Student: What chemical problem does this site pose for an antibody?

Tutor: The target is a DUF4296 domain-containing protein from Spirosoma. The site is mostly helical and mixes aromatic and aliphatic side chains with serines and charged groups, so a binder must cover greasy surface without stranding polar atoms. All structures and binding outcomes here are computed, not measured.

Student: The target sequence is: MLLSGWLVAACTAPENKPPEHLLTQDQMASILIDVHLAEAKISRINLHSTDSANIVYKHLEGAIFKKNGVDTATYRKSYIFYSSHPADMEAIYKRVTEELKKKVDAHSPKTS

The starting antibody Fv is: VH: QVQLKQSDAELVKPGASVKISCKASGYTDPYKFFHWVKQKPEQGLDWIGYIDLHLGVIKYNEKFKDKVTLTADKSSSTASMHLNSLTSEDSAVYFCKRDEVGFSYWGQGTTLTVSS VL: DILMTQSHKFMSTSVGDRVSITCKASQDIRKYLAWYQQKPGRSPKVLIYSATTRHTGVPDRFTGSGSGTDFTLTISNVQSEDLTDYFCQQYYSLPQTFGVGTKLELK

Structure prediction before any mutation:
Amino acid sequence: MLLSGWLVAACTAPENKPPEHLLTQDQMASILIDVHLAEAKISRINLHSTDSANIVYKHLEGAIFKKNGVDTATYRKSYIFYSSHPADMEAIYKRVTEELKKKVDAHSPKTS
Amino acid sequence: QVQLKQSDAELVKPGASVKISCKASGYTDPYKFFHWVKQKPEQGLDWIGYIDLHLGVIKYNEKFKDKVTLTADKSSSTASMHLNSLTSEDSAVYFCKRDEVGFSYWGQGTTLTVSS
Amino acid sequence: DILMTQSHKFMSTSVGDRVSITCKASQDIRKYLAWYQQKPGRSPKVLIYSATTRHTGVPDRFTGSGSGTDFTLTISNVQSEDLTDYFCQQYYSLPQTFGVGTKLELK
Repeated sequence: MLLSGWLVAACTAPENKPPEHLLTQDQMASILIDVHLAEAKISRINLHSTDSANIVYKHLEGAIFKKNGVDTATYRKSYIFYSSHPADMEAIYKRVTEELKKKVDAHSPKTS
Repeated sequence: QVQLKQSDAELVKPGASVKISCKASGYTDPYKFFHWVKQKPEQGLDWIGYIDLHLGVIKYNEKFKDKVTLTADKSSSTASMHLNSLTSEDSAVYFCKRDEVGFSYWGQGTTLTVSS
Repeated sequence: DILMTQSHKFMSTSVGDRVSITCKASQDIRKYLAWYQQKPGRSPKVLIYSATTRHTGVPDRFTGSGSGTDFTLTISNVQSEDLTDYFCQQYYSLPQTFGVGTKLELK
């Protein structure tokens, strides 16, 4: 009788396996644009403690997820998946970087 | 411009542990992945892994997963690499780098010498 | 893992010459390839990314070409400061992998 002693580690998912509700690259980019804008806003406010900055960020994060119709788990699983796929993550961040530059340029005074 | 400053060279004994740090300064762009790379003299470069500052996602090259622990501190923009159970095979220059879209910035490197 | 092969560990050249350094990926990496220059005792400096895009401030004499599996870094009008190490890197998938490098030497 060959009993391998095999136990399935059902609670671990391979990093290359897409989650059930994987956000599209465009959805990820839209959320990340809002996330990075929130981070920039907190930096400009110059809060005196890390605890205060984290509280403010969590508030903004909740609004971002509500605006985009996503829950925290779906966002986190999608982010982790794309983080394992550098080509996909680069494509996402190409759009994020382009949109963030537009928003910075739109709020900057003209210098010419 | 982003600058990456790594901790000083280390001389340590076999069996010890060491922590190498990498601090980012200058313009902070949204793509905040800190990668670590090992370079031995006259050999190729080995990608060790990365950690991000957004969600703290960590990925290891399988060949380093039992040797290395990556951590990061978002408030100080500092990534750290802990190497355990050091042997002479761990003697190398260790680089941190940050990938941006299509290119990367590299730290100055930290020379680790494990001498018996 | 994607193997990056640079077929020549050393290449001899003269100042003013044109030299081409090759890099071959073991599978299709599309355009997700970077070229680096590394001088002794220093960290790598990116020359080319996305296979063909020259990084800001890199002289025009450096040109990247290719896609898929076969890539070339061409240095026209070689200067004395160009006589150092060059390697490729793929960032298509994890783990990121590097060529072992090609050292340009004075003929």

Numbering runs sequentially along each chain, with H: for heavy, L: for light and no prefix for the target. Each trial is compared with the parent sequence, the best design so far. Imagine a version differing only by H:p.Pro30Phe and H:p.Val57Phe. How does its affinity compare?

Tutor: Predicted affinity is roughly unchanged, so the parent sequence stays. In CDR-H1, H:Phe30 keeps the proline's backbone hydrogen bond to His36 and its contacts with His36, Tyr93 and Leu100, adding Thr97. In CDR-H2, position 57 trades Tyr79 for Ile80. Meanwhile H:Lys59 packs less against Ser84, and L:Tyr32 leaves Glu90. Gains and losses may cancel.

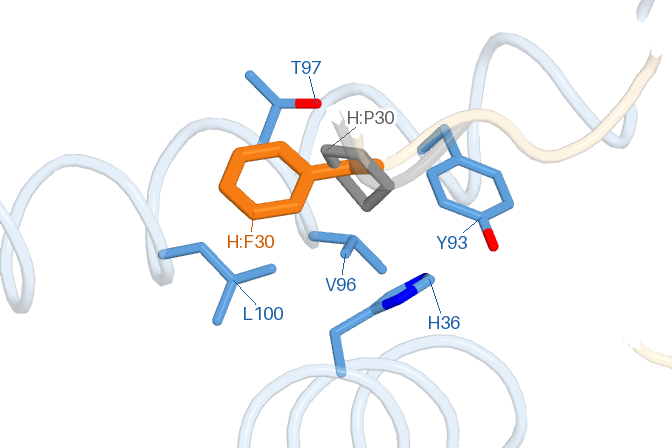
H:p.Pro30Phe near His36, Tyr93, Thr97 and Leu100, with the old side chain gray, the new one orange and target residues blue. Each close-up shows one of several predicted models, with close polar atoms joined by dashes; the text goes by what most predictions agree on, which may be fewer bonds.

Student: What is the net effect of H:p.Tyr31Leu with H:p.Leu55Glu?

Tutor: A large predicted loss, with no reliable placement of the antibody. In the parent sequence, H:Tyr31 lies against Met89 and Tyr93, while H:Leu55 in CDR-H2 rests on Tyr75, Arg76 and Tyr79. A carboxylate may be costly to bury between those rings, even near an arginine, but this trial cannot separate the changes.

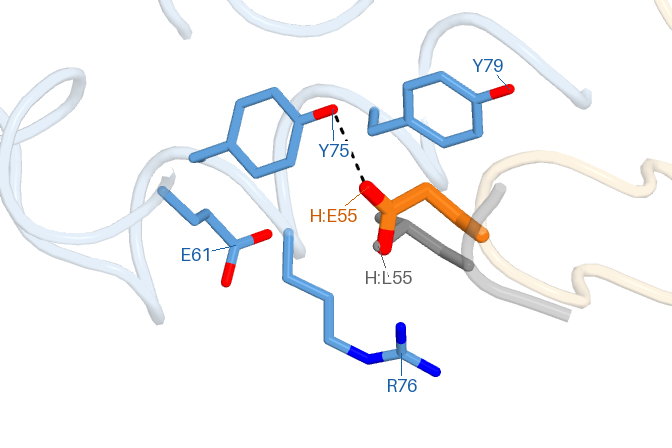
H:p.Leu55Glu beside Tyr75, Arg76 and Tyr79.

Student: Would L:p.Leu94Glu hurt how the binder sticks?

Tutor: Yes, it is predicted to hurt badly, and the docking becomes uncertain. This CDR-L3 leucine covers Ser84 and Pro86. Neither offers a countercharge, so glutamate probably gives up a nonpolar contact for little in return.

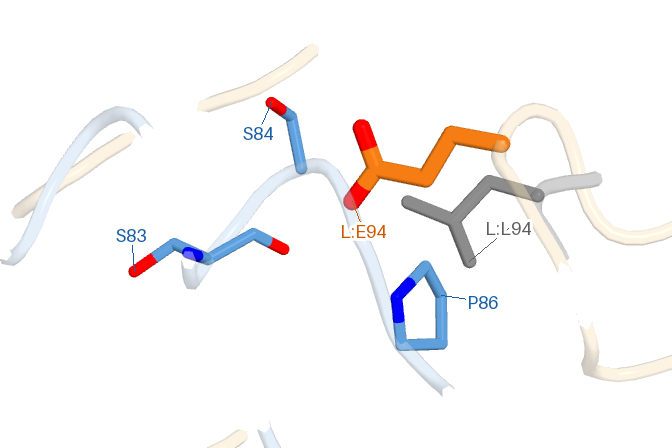
L:p.Leu94Glu beside Ser83, Ser84 and Pro86.

Student: What happens to binding with H:p.Leu55Lys?

Tutor: Predicted binding decreases sharply, leaving no trustworthy arrangement to inspect. Lysine would bring a positive charge near Arg76, and its flexible chain may replace leucine poorly against Tyr75 and Tyr79. Since glutamate here also accompanies a collapse, the likely preference is for a nonpolar side chain.

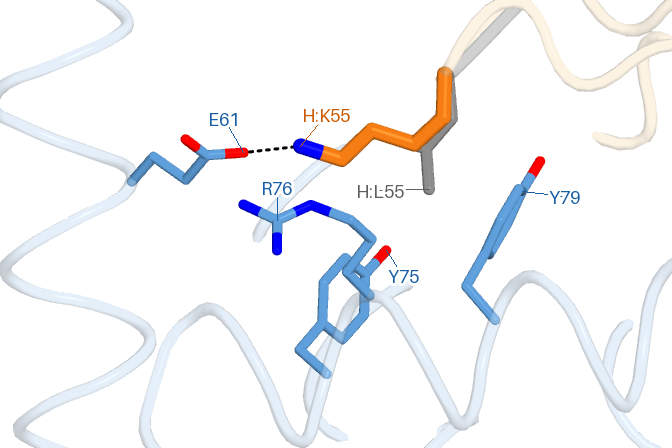
H:p.Leu55Lys beside Tyr75, Arg76 and Tyr79.

Student: Do H:p.Val57Thr and L:p.Leu94Gln together compromise binding?

Tutor: Yes, severely in the prediction, and the binding mode is unresolved. Threonine puts a hydroxyl where H:Val57 meets Tyr79, and glutamine puts an amide where L:Leu94 meets Ser84 and Pro86. Both make a nonpolar contact more polar, so either could be responsible.

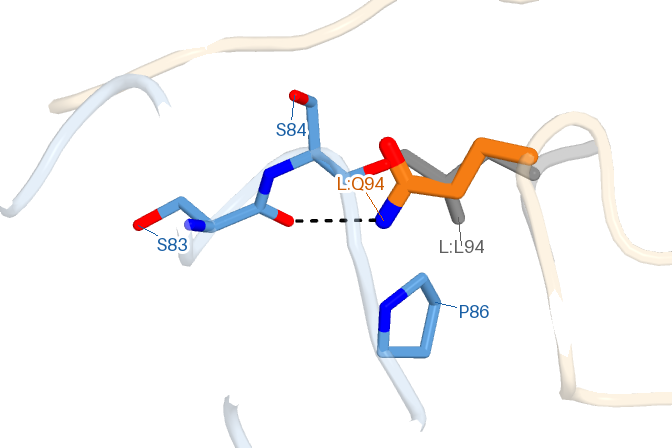
L:p.Leu94Gln beside Ser83, Ser84 and Pro86.

Student: Would H:p.Pro30Leu be a step backward?

Tutor: No, it is a predicted step forward and becomes the parent sequence. H:Leu30 stays against His36 and Leu100 but loses the backbone hydrogen bond to His36 and the Tyr93 contact. Those contacts don't explain the gain. Leucine may simply fit this largely hydrophobic patch more comfortably than proline's rigid ring.

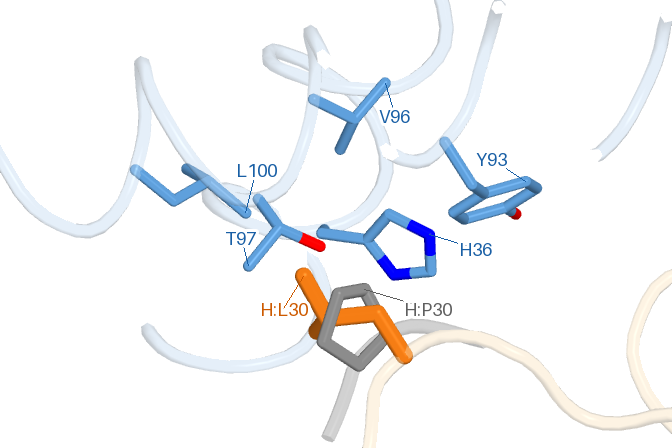
H:p.Pro30Leu among His36, Tyr93, Thr97 and Leu100.

Student: Imagine the parent sequence with only H:p.Leu30Phe. How does affinity compare?

Tutor: It is predicted to be comparable, so leucine stays. The ring keeps His36 and Leu100 and reaches Tyr93, while the antibody shifts on the target. The patch seems to accept either large hydrophobic side chain, with no reward for extra bulk.

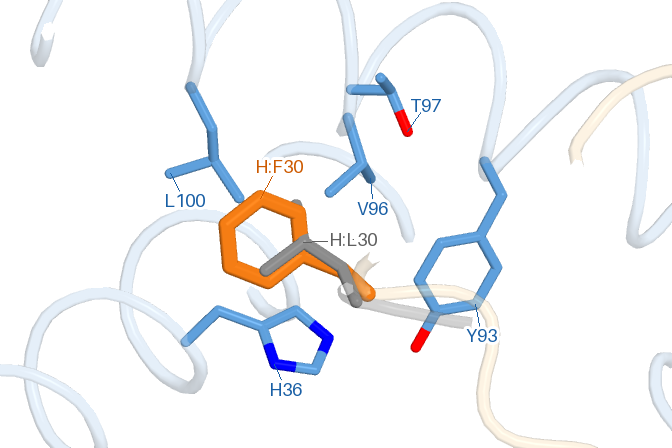
H:p.Leu30Phe among His36, Tyr93, Thr97 and Leu100.

Student: What is the net effect of L:p.Tyr92Gly?

Tutor: Essentially none is predicted, and tyrosine is retained. In the parent sequence, this CDR-L3 residue leans on Ala87 and shares a backbone-to-backbone hydrogen bond with it. Glycine only grazes Pro86 and Ala87, which suggests those interactions contribute little.

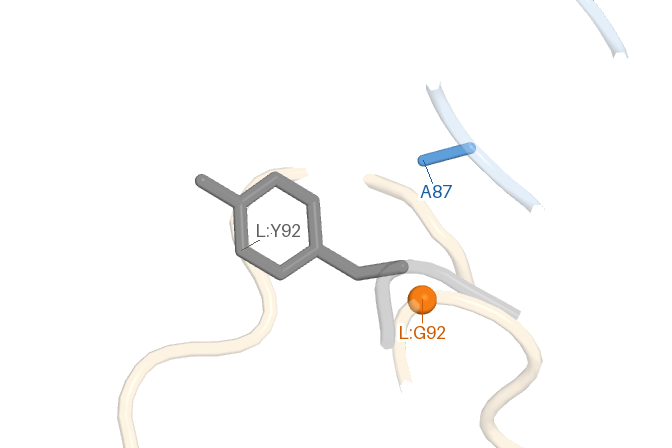
L:p.Tyr92Gly next to Ala87.

Student: Would H:p.Tyr50Ala with H:p.Leu55Asn hurt?

Tutor: Yes, the predicted damage is large, and no dependable complex emerges. Alanine cannot reproduce the way H:Tyr50 in CDR-H2 sits against Ser83 and hydrogen-bonds to its backbone. Asparagine replaces the leucine on Tyr75, Arg76 and Tyr79 with a short amide. That fits a nonpolar preference at position 55, although the tyrosine's loss could matter too.

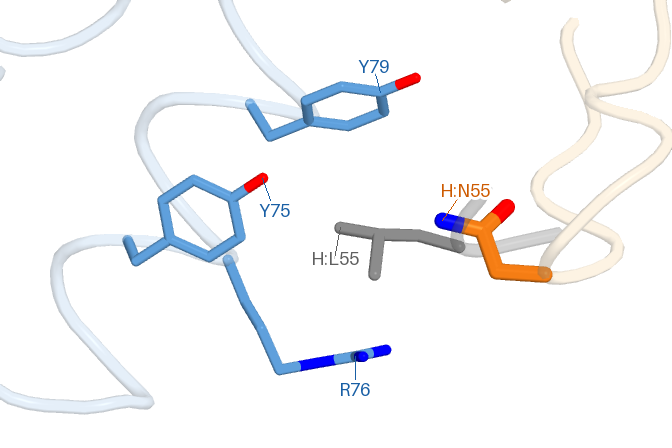
H:p.Leu55Asn near Tyr75, Arg76 and Tyr79, with the variant laid onto the earlier design's pose.

Student: What happens to binding with H:p.Tyr31Met?

Tutor: Predicted binding increases, and the change joins the parent sequence. H:Met31 keeps Tyr93 but lets go of Met89. H:Phe33 also loses Met89, while H:Leu30 gains Thr97. Perhaps the slender, flexible methionine lets CDR-H1 settle better against the helix. Leucine here appears only alongside H:p.Leu55Glu, so its own effect is unknown.

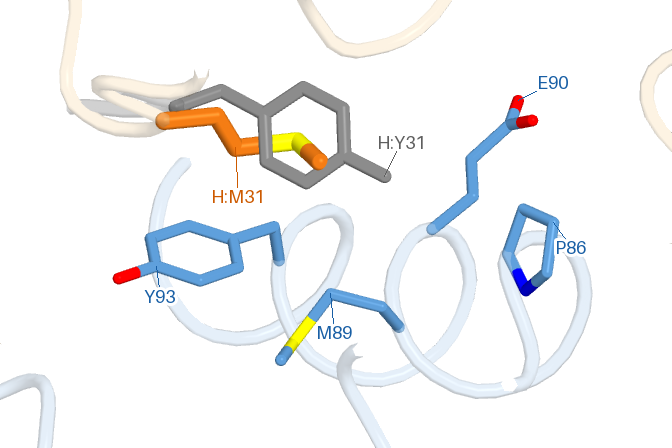
H:p.Tyr31Met near Pro86, Met89, Glu90 and Tyr93.

Student: Do L:p.Tyr32Trp and L:p.Leu94Gln compromise binding?

Tutor: Yes, predicted binding is weaker, and neither is kept. In CDR-L1, tryptophan touches Ala87 just as tyrosine does. L:Gln94 retains Ser84 but loses Pro86; elsewhere L:Tyr92 leaves Ala87 and H:Phe33 regains Met89. Uncovering Pro86 is a plausible cost, consistent with the other polar replacements at position 94, but tryptophan may contribute.

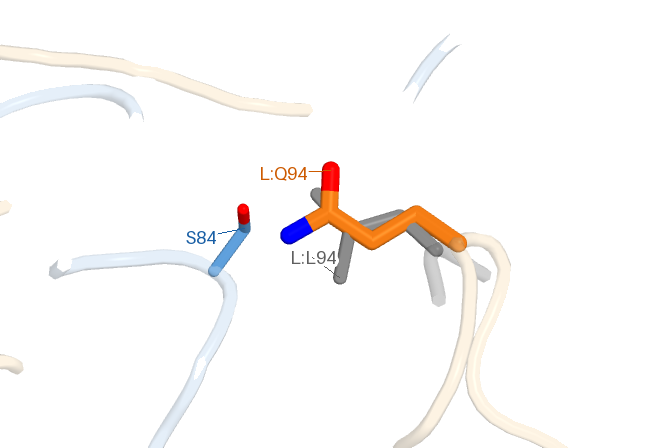
L:p.Leu94Gln beside Ser84, with the old binder laid onto the new pose.

Student: Would H:p.Met31Tyr with H:p.Val57Ile be a step backward?

Tutor: Yes, binding worsens in the prediction, so the parent sequence stands. H:Tyr31 recovers Met89 alongside Tyr93, and H:Ile57 adds Ile80 to Tyr79. Hydrogen bonds also appear from H:Tyr50 to Ser83 and from the H:Gly102 backbone to Glu90. These additions don't explain a loss. Undoing the favorable methionine change is a likely cause, though isoleucine is not tested alone.

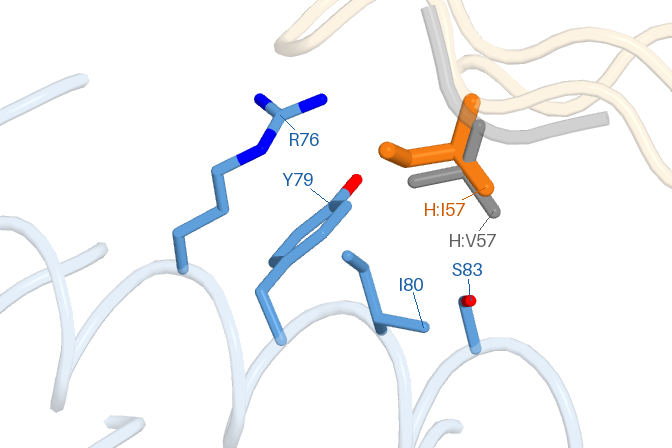
H:p.Val57Ile near Arg76, Tyr79, Ile80 and Ser83.

Student: Imagine a version with only H:p.Glu100Gly. How does affinity compare?

Tutor: Computed affinity is about the same, and glutamate stays. This CDR-H3 side chain has no consistent partner on the target. Glycine just brushes Glu90, and H:Phe33 picks up Met89. There seems to be little here to lose.

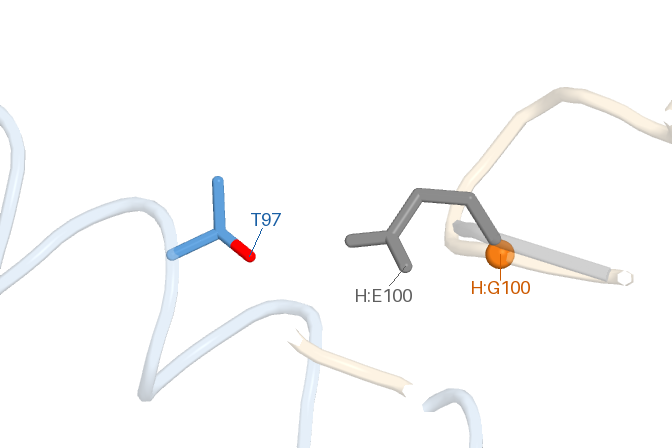
H:p.Glu100Gly with Thr97 of the target.

Student: What is the net effect of H:p.Phe33Arg?

Tutor: A predicted net loss, so it is dropped. In the parent sequence, this CDR-H1 ring lies against Ser83. Arginine hydrogen-bonds to that serine instead, and H:Lys59 comes into contact with it too. A bond to a neutral partner probably cannot repay removing the ring and partly burying a charge.

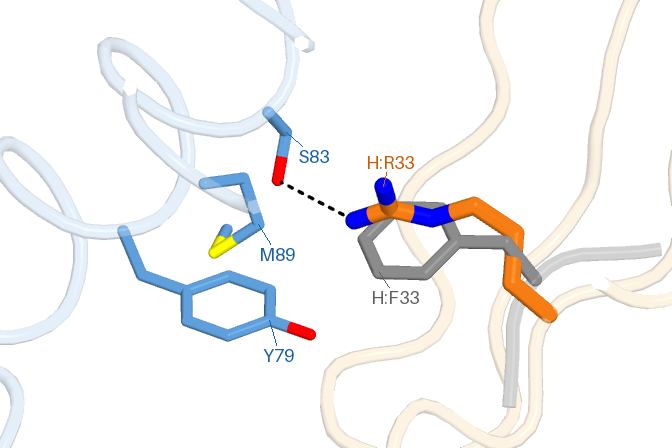
H:p.Phe33Arg near Tyr79, Ser83 and Met89.

Student: Would L:p.Tyr91His with L:p.Ser93Asp hurt?

Tutor: No, the pair is predicted to help, and both are carried forward. In CDR-L3, L:Tyr91 only rests against Glu90, whereas L:His91 hydrogen-bonds to it. L:Ser93 skims Pro86, and L:Asp93 remains peripheral, near Ser84 and Pro86. H:Val57 also gains Ile80, and L:Tyr32 gains Glu90. A hydrogen-bond partner for the carboxylate is an appealing explanation, but neither change is isolated.

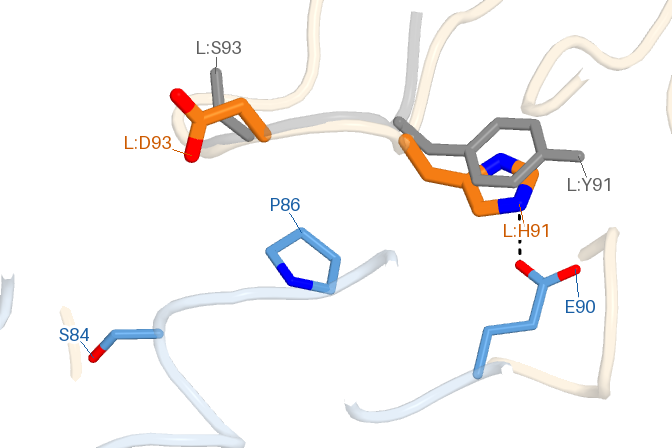
L:p.Tyr91His and L:p.Ser93Asp near Ser84, Pro86 and Glu90.

Student: Which design is best overall?

Tutor: The one carrying H:p.Pro30Leu, H:p.Tyr31Met, L:p.Tyr91His and L:p.Ser93Asp. Its interface is modelled confidently, and its predicted binding is far better than the starting design's.

Its sequence is: VH: QVQLKQSDAELVKPGASVKISCKASGYTDLMKFFHWVKQKPEQGLDWIGYIDLHLGVIKYNEKFKDKVTLTADKSSSTASMHLNSLTSEDSAVYFCKRDEVGFSYWGQGTTLTVSS VL: DILMTQSHKFMSTSVGDRVSITCKASQDIRKYLAWYQQKPGRSPKVLIYSATTRHTGVPDRFTGSGSGTDFTLTISNVQSEDLTDYFCQQHYDLPQTFGVGTKLELK

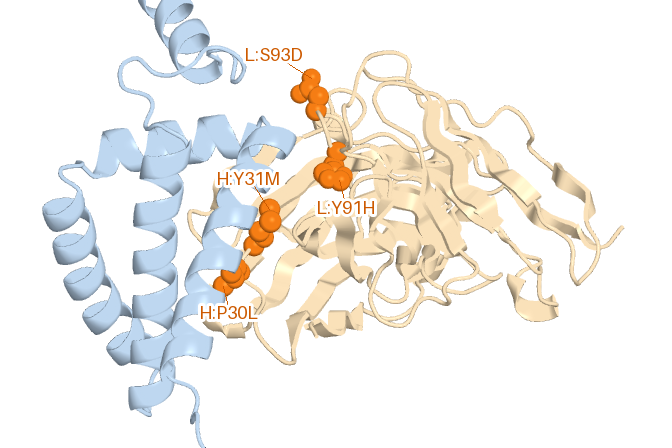
The whole final complex, with the target pale blue, the binder pale orange and side chains that differ from the start as orange spheres.

Student: So what does this target want from a binder?

Tutor: The predictions favor nonpolar coverage of several patches. H:Leu55 belongs against Arg76 and Tyr79, with H:Val57 beside it, and L:Leu94 over Ser84 and Pro86. The surface around His36, Tyr93, Thr97 and Leu100 suits leucine or phenylalanine at H:30, with methionine preferred to tyrosine at H:31. Near Ser83, phenylalanine at H:33 beats arginine.

Polar groups have specific partners. H:His91 is not among the options tried; it is the light chain's L:His91 that bonds to Glu90, and it is favored together with L:Asp93. The modelled interface also pairs H:Lys32 with Glu39, H:Tyr50 with the Ser83 backbone, H:Asp52 with Tyr79, H:His54 with Tyr75 and H:Lys59 with Ser84, though no trial isolates their value. L:Tyr92 and H:Glu100 each tolerate glycine.

Above all, the predictions argue against charged or polar replacements for H:Leu55 and L:Leu94, and against assuming that extra bulk or another hydrogen bond means tighter binding.